A protein surface that mixes charged loops, strand backbone and hydrophobic side chains poses an awkward chemical problem. A binder has to cover the greasy parts while giving each polar group it buries a substitute for water. Here the surface belongs to a putative bacterial endonuclease, and the binder is a nanobody.

Target sequence: MFYVYILKSEKDGNLYTGYTNNLKRRIEEHNSGKSTSTKLRKPFELIYYEAYKLREDATHREKMLKEHGRSLGGLKRRISKSLKS

Starting nanobody: QVQLVESGGGLVQPGGSLRLSCVASGFEGYLKDQISMGWFRQAPGKEREGLSLISLNEEGRTSYSDSVKGRFTISRDNAKNTVYLQMNSLKPEDTAVYYCVAYVNSLGGEYDYWGQGTQVTVSS

Here is the predicted structure of the unmutated complex.
Amino acid sequence: MFYVYILKSEKDGNLYTGYTNNLKRRIEEHNSGKSTSTKLRKPFELIYYEAYKLREDATHREKMLKEHGRSLGGLKRRISKSLKS
Amino acid sequence: QVQLVESGGGLVQPGGSLRLSCVASGFEGYLKDQISMGWFRQAPGKEREGLSLISLNEEGRTSYSDSVKGRFTISRDNAKNTVYLQMNSLKPEDTAVYYCVAYVNSLGGEYDYWGQGTQVTVSS
């Protein structure tokens, strides 16, 4: 399975959208803080994910969430309570 | 291409103040919900030190390192794609090259973009 996921930074409250075939490992990598870009933003909280059988469906969905405000806006309305916690 | 341009560095006396600006370009097509910006500094012979972070989303949440909390304030003007660092009560230990950084989550992964840096010197 391929997962499209959304993390929220506890430091800045902003989102990160990605995809992976191993969600637990990927979240641990984001929270390691090894890169300078993640060092200030960790910890990240997983707030939402979707699962797809095929990689191509997951990467298409990731692209829509990253590049199209209507797609992300619609998802944000569906998970508004999770975004506020 | 994302580009970051810092300005506002210079020489200042201890106890003085300085305001750094970072103008960003090339954010067209990126959602502000997935952009954060911040400031790092690097003194000679030292590792880069993260100072402050601000999100470009509607909330605009900020965070600070303990070394600058209470003295430095990060702010933004999203209409101008500009982030500021107000630095008060400057000390000789604040002497460093100050870098603007942008964290952008785009197709193909995550990227950090860096400006060229601006020198801040605190000396009497």
């Amino acid at each position: 399975m391929f997962y499209v996921y959304i993390l929220k930074s506890e430091k800045d409250g902003n989102l990160y959208t990605g995809y992976t075939n191993n969600l637990k490992r990927r979240i641990e990598e984001h929270n390691s803080g090894k890169s300078t870009s993640t060092k200030l933003r960790k910890p990240f909280e997983l707030i939402y994910y979707e699962a797809y059988k095929l990689r191509e469906d997951a990467t298409h969905r990731e692209k829509m969430l990253k590049e199209h405000g209507r797609s992300l806006g619609g998802l944000k309305r569906r998970i508004s309570k999770s975004l506020k916690s | 291409q994302v580009q970051l341009v810092e300005s506002g560095g210079g020489l200042v006396q201890p106890g003085g103040s300085l305001r750094l600006s970072c103008v960003a370009s090339g954010f067209e097509g990126y959602l502000k919900d997935q952009i954060s910006m911040g400031w790092f500094r690097q003194a000679p012979g030292k590792e880069r030190e993260g100072l402050s972070l601000i999100s470009l989303n509607e909330e605009g949440r900020t965070s600070y390192s303990d070394s600058v909390k209470g003295r430095f304030t990060i702010s933004r003007d999203n209409a101008k794609n500009t982030v500021y660092l107000q630095m008060n009560s400057l000390k000789p230990e604040d002497t460093a090259v100050y870098y603007c950084v942008a964290y952008v989550n785009s197709l193909g992964g995550e990227y950090d973009y860096w400006g060229q840096g601006t020198q801040v010197t605190v000396s009497s």

Every structure and outcome here is computed, with no lab measurement behind it. Each mutant is made from the current lead and ranked against it. Numbering runs sequentially along each chain and follows no antibody scheme.

## Y103F and G109P

The first mutant removes a hydroxyl with Y103F and stiffens the backbone with G109P, both in the binder's CDR3 loop. The starting design has no reliable placement on the target, so the old contacts are unknown. Modeling suggests that the binder gains a great deal of affinity, and this mutant becomes the lead.

F103 rests against target S37 and R41, while P109 makes no lasting contact. Phenylalanine may be easier to bury, and proline may preshape the loop, but neither edit can be credited alone.

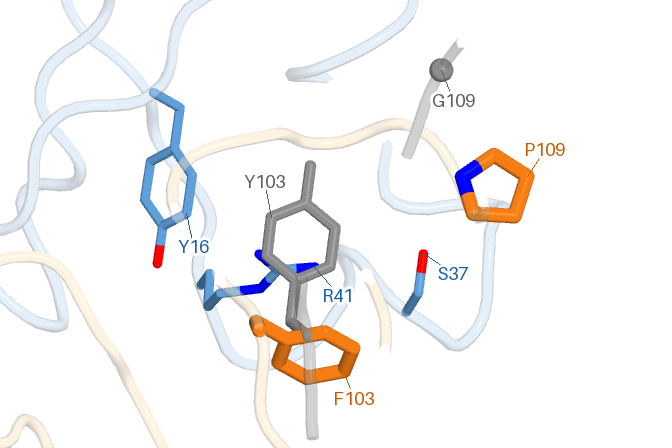
Y103F and G109P with target Y16, S37 and R41; in close-ups, old side chains are gray, new ones orange and target residues blue. These views use one predicted model apiece and draw its polar contacts as dashes; some don't hold up in repeat predictions, and the text doesn't count them.

## L53R

In CDR2, L53R puts a positive charge in place of a leucine that lies against target L40 and R41. Compared with the current lead, the mutant is predicted to bind far more weakly.

No convincing complex emerges. Arginine probably suits the hydrophobic L40 poorly and repels R41, so L53 stays.

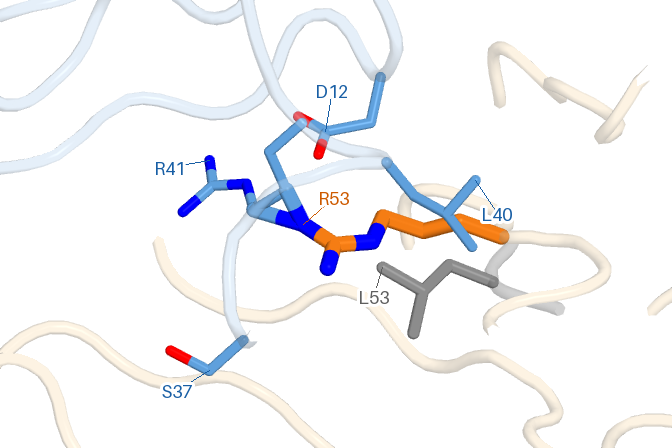
L53R with target D12, S37, L40 and R41.

## Q34E and N105P

Q34E changes a CDR1 glutamine that touches target L15 and hydrogen-bonds to its backbone. N105P replaces a CDR3 asparagine bonded to target T17, both backbone and side chain, and to the backbone of L65 and K66. With both edits, predicted affinity falls steeply, and neither is kept.

The binder loses its defined position. Proline lacks both a backbone NH and asparagine's side-chain amide, making it a plausible cause, though the new charge at 34 could also contribute.

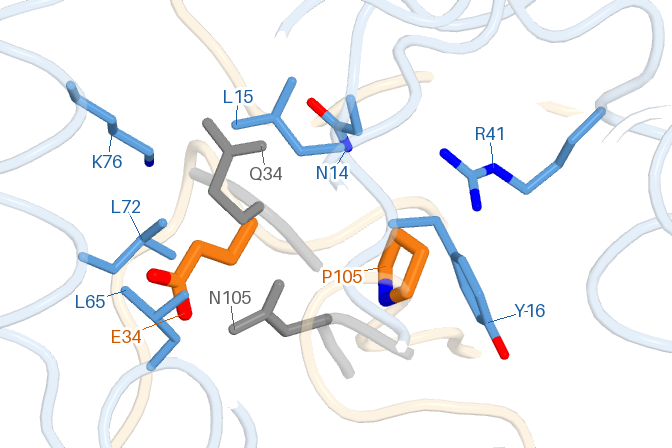
Q34E and N105P with target N14, L15, Y16, L65 and L72.

## L107T

Binder L107 nestles against target Y16, H30 and F44, and L107T makes it shorter and more polar. The mutant loses affinity in the model, so leucine remains.

Threonine still reaches those rings, adds contact with target T38 and hydrogen-bonds to H30. The added bond apparently fails to make up for a larger hydrophobic side chain in these aromatic surroundings.

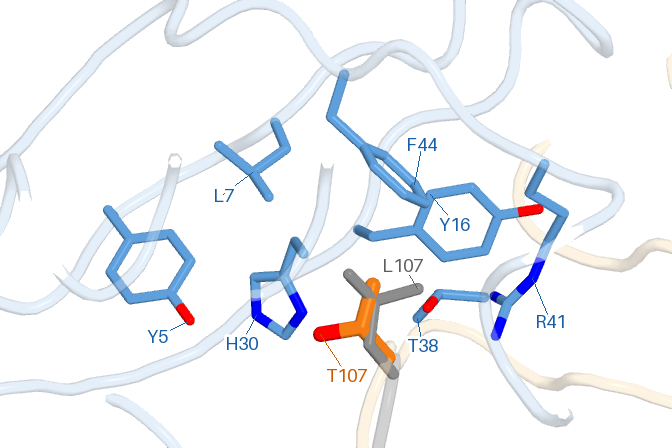
L107T among target L7, Y16, H30, T38 and F44.

## S106L

Next door, S106L enlarges a serine that touches and hydrogen-bonds to target K66. In the prediction, this looks like a much worse binder than the current lead, and it is set aside.

The mutant cannot be placed with confidence. Leucine has no hydroxyl for that bond, and its bulk may crowd this stretch of CDR3.

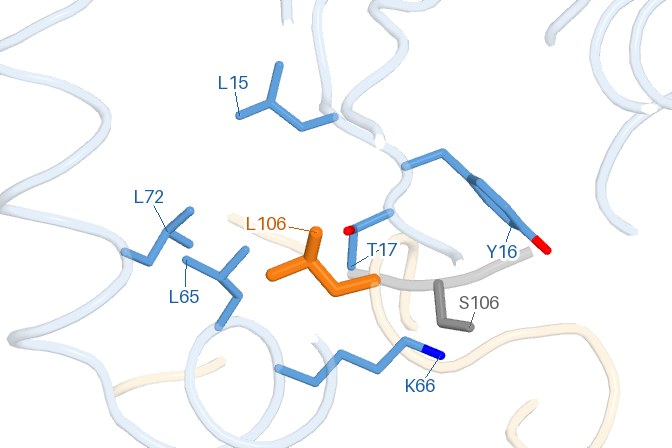
S106L with target Y16, T17, L65 and K66.

## Y30I

Y30I swaps a CDR1 tyrosine, which only grazes target K66 and E67, for isoleucine. As a result, computed affinity rises, and the edit joins the lead.

I30 has no persistent target contact, but its neighbors shift. Binder D33 gains a backbone-to-backbone bond with target L15, Q34 moves from L15 to L72, and N105 settles against K66, while binder S36 loses a bond to target D12. The benefit seems indirect, perhaps coming from a better-seated CDR1.

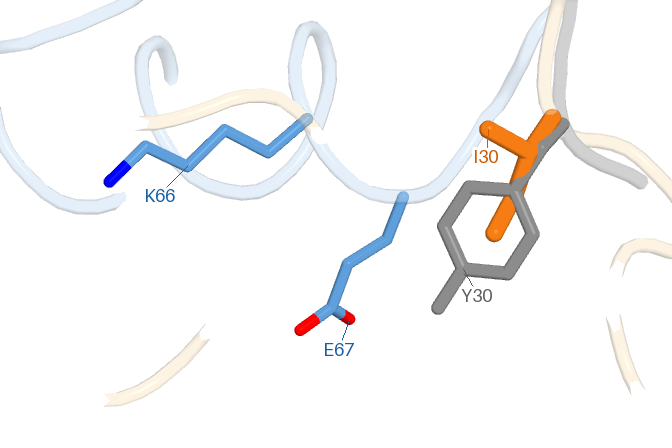
Y30I beside target K66 and E67.

## N105W

Binder N105 now leans on target K66 and bonds to the backbones of T17 and K66. N105W puts a large aromatic ring system there. Modeling suggests that the binder loses affinity, so asparagine is retained.

Tryptophan keeps those contacts and also reaches target E67, but the backbone bond between binder G29 and target G69 disappears. Making room for the ring may cost the fit elsewhere.

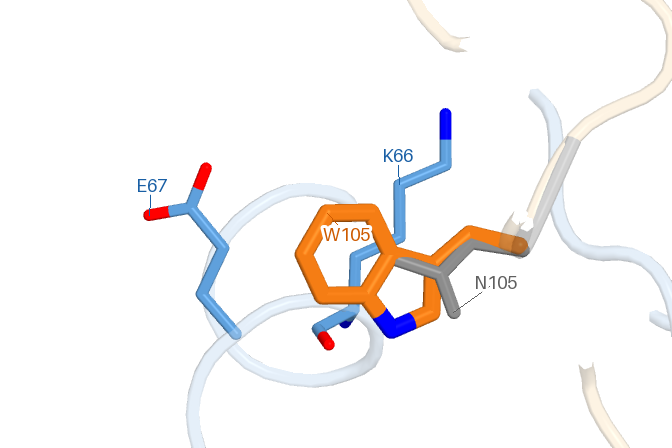
N105W beside target K66 and E67.

## R61T

R61T shortens a CDR2 arginine that lies along target K11 and D12 and hydrogen-bonds to the backbone of E10. Against the current lead, predicted binding is far weaker, and the edit is dropped.

Threonine touches only D12, and binder D33 loses its backbone bond to target L15. Arginine's reach and positive charge probably both suit a loop carrying the acidic E10 and D12.

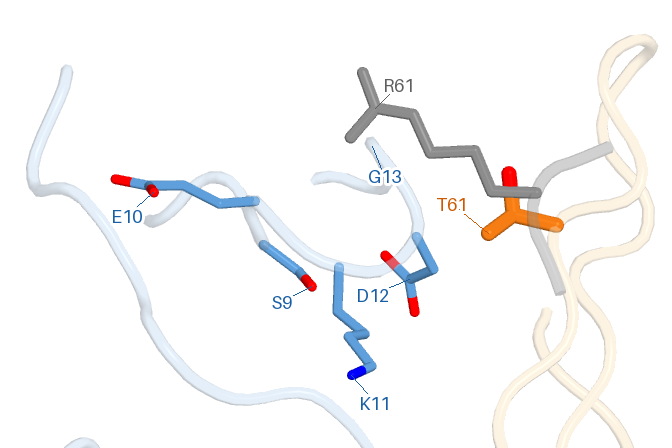
R61T with target S9, E10, K11, D12 and G13.

## D112T

In CDR3, D112T removes the negative charge from a residue that just brushes target S37. With this edit, modeled affinity climbs, giving a new lead.

T112 itself holds no steady contact. Binder S63 now meets target K11, and N105 gains contact with Y16, rearranges its bonding to T17 and loses its bond to K66. Shedding a charge with no evident partner may help, but the contacts offer no clear explanation.

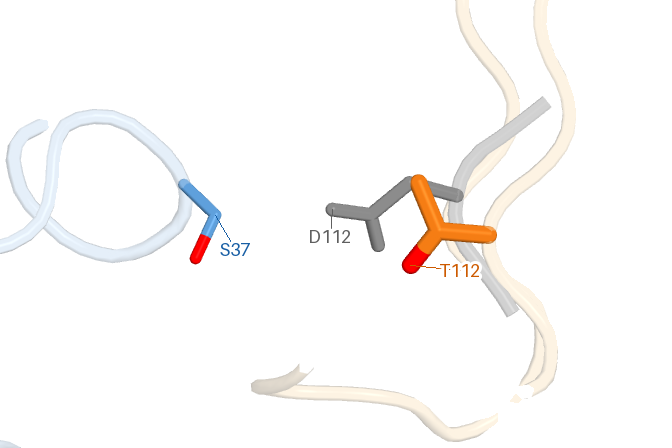
D112T near target S37.

## S106G

In this lead, binder S106 bonds through its backbone to target R41. S106G strips away its side chain. The mutant loses much of its predicted affinity, so serine stays.

Glycine only skims target Y16, T17, R41 and K66, and binder S63 loses its hold on K11 and L40. Considered alongside S106L, this suggests a need for a small polar residue that neither crowds the loop nor loosens it.

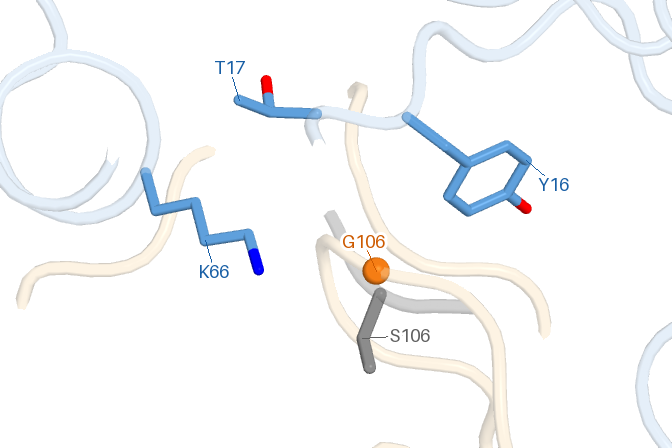
S106G with target Y16, T17 and K66.

## I35Y

I35Y enlarges a CDR1 residue whose link to the target is a bond from its own backbone to N14. As modeled, the mutant looks far worse than the current lead and goes no further.

That bond survives, but binder L31 parts from target L72, S63 from K11 and N105 from Y16. Tyrosine may push the binding loops out of position, at a cost that new hydrogen bonds from binder S36 and S55 do not repay.

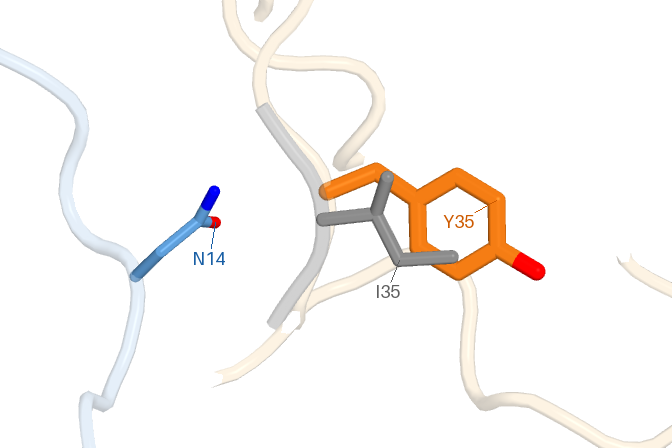
I35Y beside target N14.

## L31P and N105S

L31P replaces a CDR1 leucine resting on target G69 and L72. N105S shortens the asparagine that contacts target Y16, T17 and K66 and hydrogen-bonds to T17. Together they cause a large loss of computed affinity, and the lead is unchanged.

P31 keeps G69 but misses L72. S105 bonds to the backbones of T17 and K66 but gives up Y16 and the bond to T17's side chain. Either edit, or both, could be responsible.

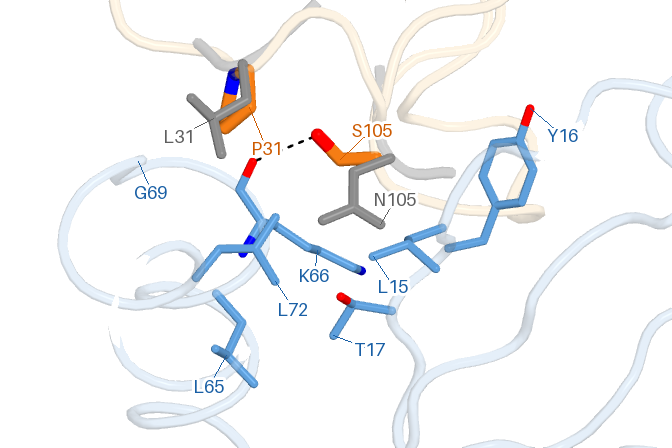
L31P and N105S with target Y16, T17, K66, G69 and L72.

## L107G

L107G deletes the binder side chain lodged among target Y16, H30, T38 and F44, at a position whose backbone bonds to S37. Modeling suggests a severe loss of affinity, so L107 is kept.

No dependable binding arrangement remains. Threonine is worse here and glycine far worse, a trend consistent with a pocket that needs hydrophobic filling.

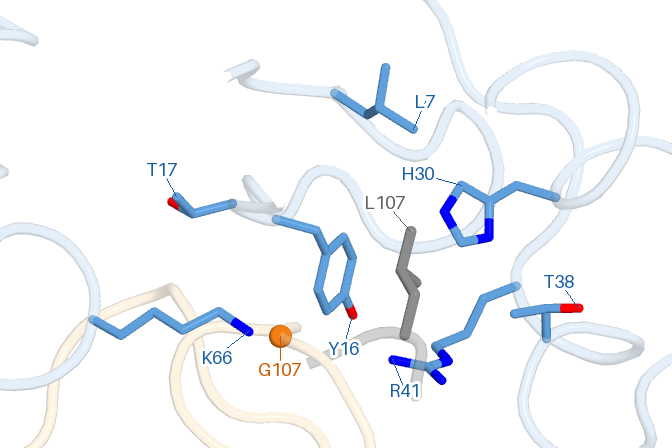
L107G, laid onto the earlier design's pose, with target L7, Y16, H30 and T38.

## Q34S

Q34S trims the CDR1 glutamine that now sits against target L72. Relative to the current lead, the mutant is predicted to bind more tightly, and it takes over.

Serine makes only glancing contact with target N14, L15, Y16 and L72. Meanwhile, binder L107 reaches target L7, and N105 trades contact with Y16 for a bond to the L65 backbone. A smaller residue at 34 may let CDR3 seat more closely.

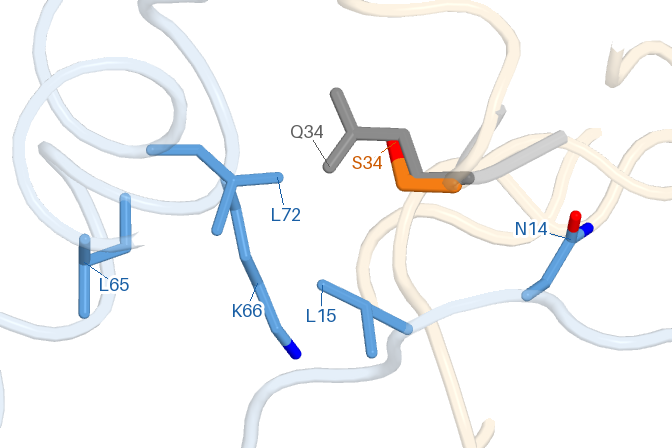
Q34S with target N14, L15, L65, K66 and L72.

## L31P and N105G

L31P again replaces the leucine against target G69 and L72. This time it comes with N105G, which removes a side chain from the position bonded to target T17 and L65 and touching K66. With this pair, expected affinity drops sharply, and neither edit is carried forward.

P31 retains both partners, while G105 has just a backbone bond to T17. Binder S106 also loses target R41, and L107 loses L7. This points toward the missing asparagine, although proline's effect is not isolated.

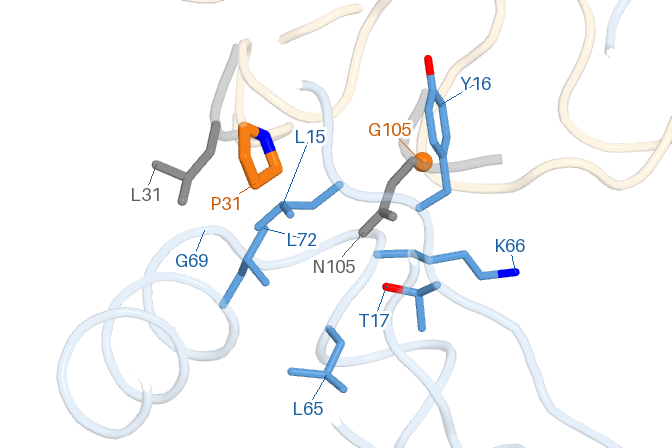
L31P and N105G with target T17, L65, K66, G69 and L72.

## F103E

F103E exchanges the binder ring lying against target S37 and R41 for a carboxylate. The result is a heavy loss of predicted affinity, so F103 stays.

Glutamate might seem a natural partner for R41, yet the mutant finds no reliable pose. The site probably favors a broad nonpolar face against the arginine and penalizes burying a charge.

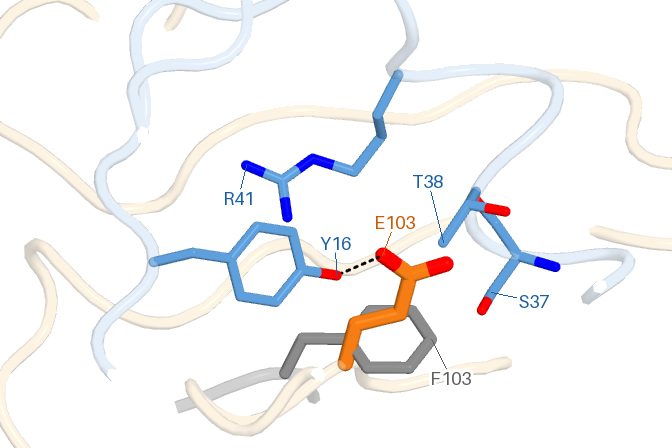
F103E with target Y16, S37, T38 and R41.

## N57F

In CDR2, N57F replaces an asparagine that hydrogen-bonds to target N14 and the backbone of D12. Modeling suggests that the binder retains about the same affinity, and the lead keeps N57.

Phenylalanine loses those bonds and scarcely reaches N14. They may be worth little more than the bonds the same groups could make with water.

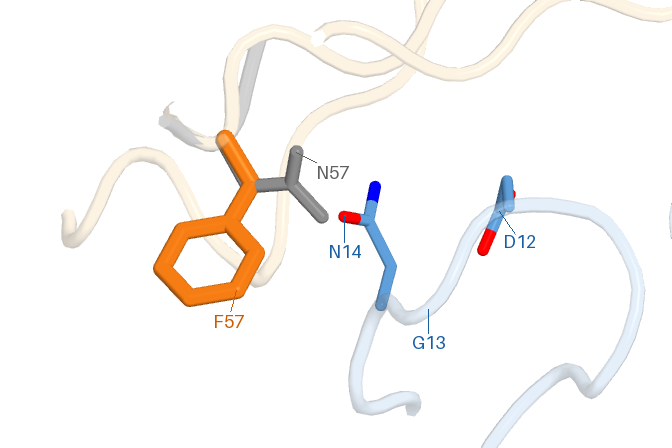
N57F with target D12, G13 and N14.

## What this target wants

The best design in the series carries Y30I, Q34S, Y103F, G109P and D112T. It has a confidently modeled interface and is predicted to bind far better than the start.

Final nanobody: QVQLVESGGGLVQPGGSLRLSCVASGFEGILKDSISMGWFRQAPGKEREGLSLISLNEEGRTSYSDSVKGRFTISRDNAKNTVYLQMNSLKPEDTAVYYCVAFVNSLGPEYTYWGQGTQVTVSS

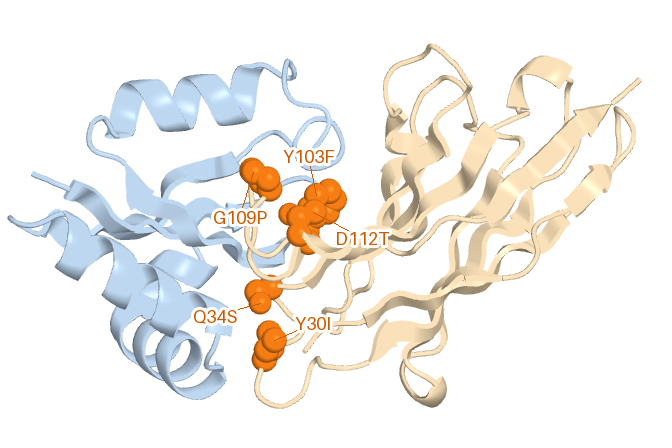
The whole final complex, with the target pale blue, the binder pale orange and side chains that differ from the start as orange spheres.

The predictions favor an interface built on hydrophobic anchors. Binder L107 fills the site lined by target L7, Y16, H30, T38 and F44, while binder F103 and L53 together cover target S37, L40 and R41. Shrinking 107 is disfavored, as is putting glutamate at 103 or arginine at 53.

Around these anchors, the predictions favor polar residues of the right length. Binder N105 bonds to target T17 and L65, serine at 106 beats both leucine and glycine, and R61 reaches the target loop from E10 to D12. Hydrogen bonds vary in value, however, and those made by binder N57 appear dispensable.

In CDR1, binder L31 covers target G69 and L72, G29 and D33 pair with the target backbone, and D33 forms a salt bridge with target K76, though none of these binder residues is tested alone. Added aromatic bulk at 35 or 105 is best avoided, even where local bonds survive. At positions that hardly touch the target, the predictions favor modest, uncharged side chains: isoleucine at 30, serine at 34 and threonine at 112.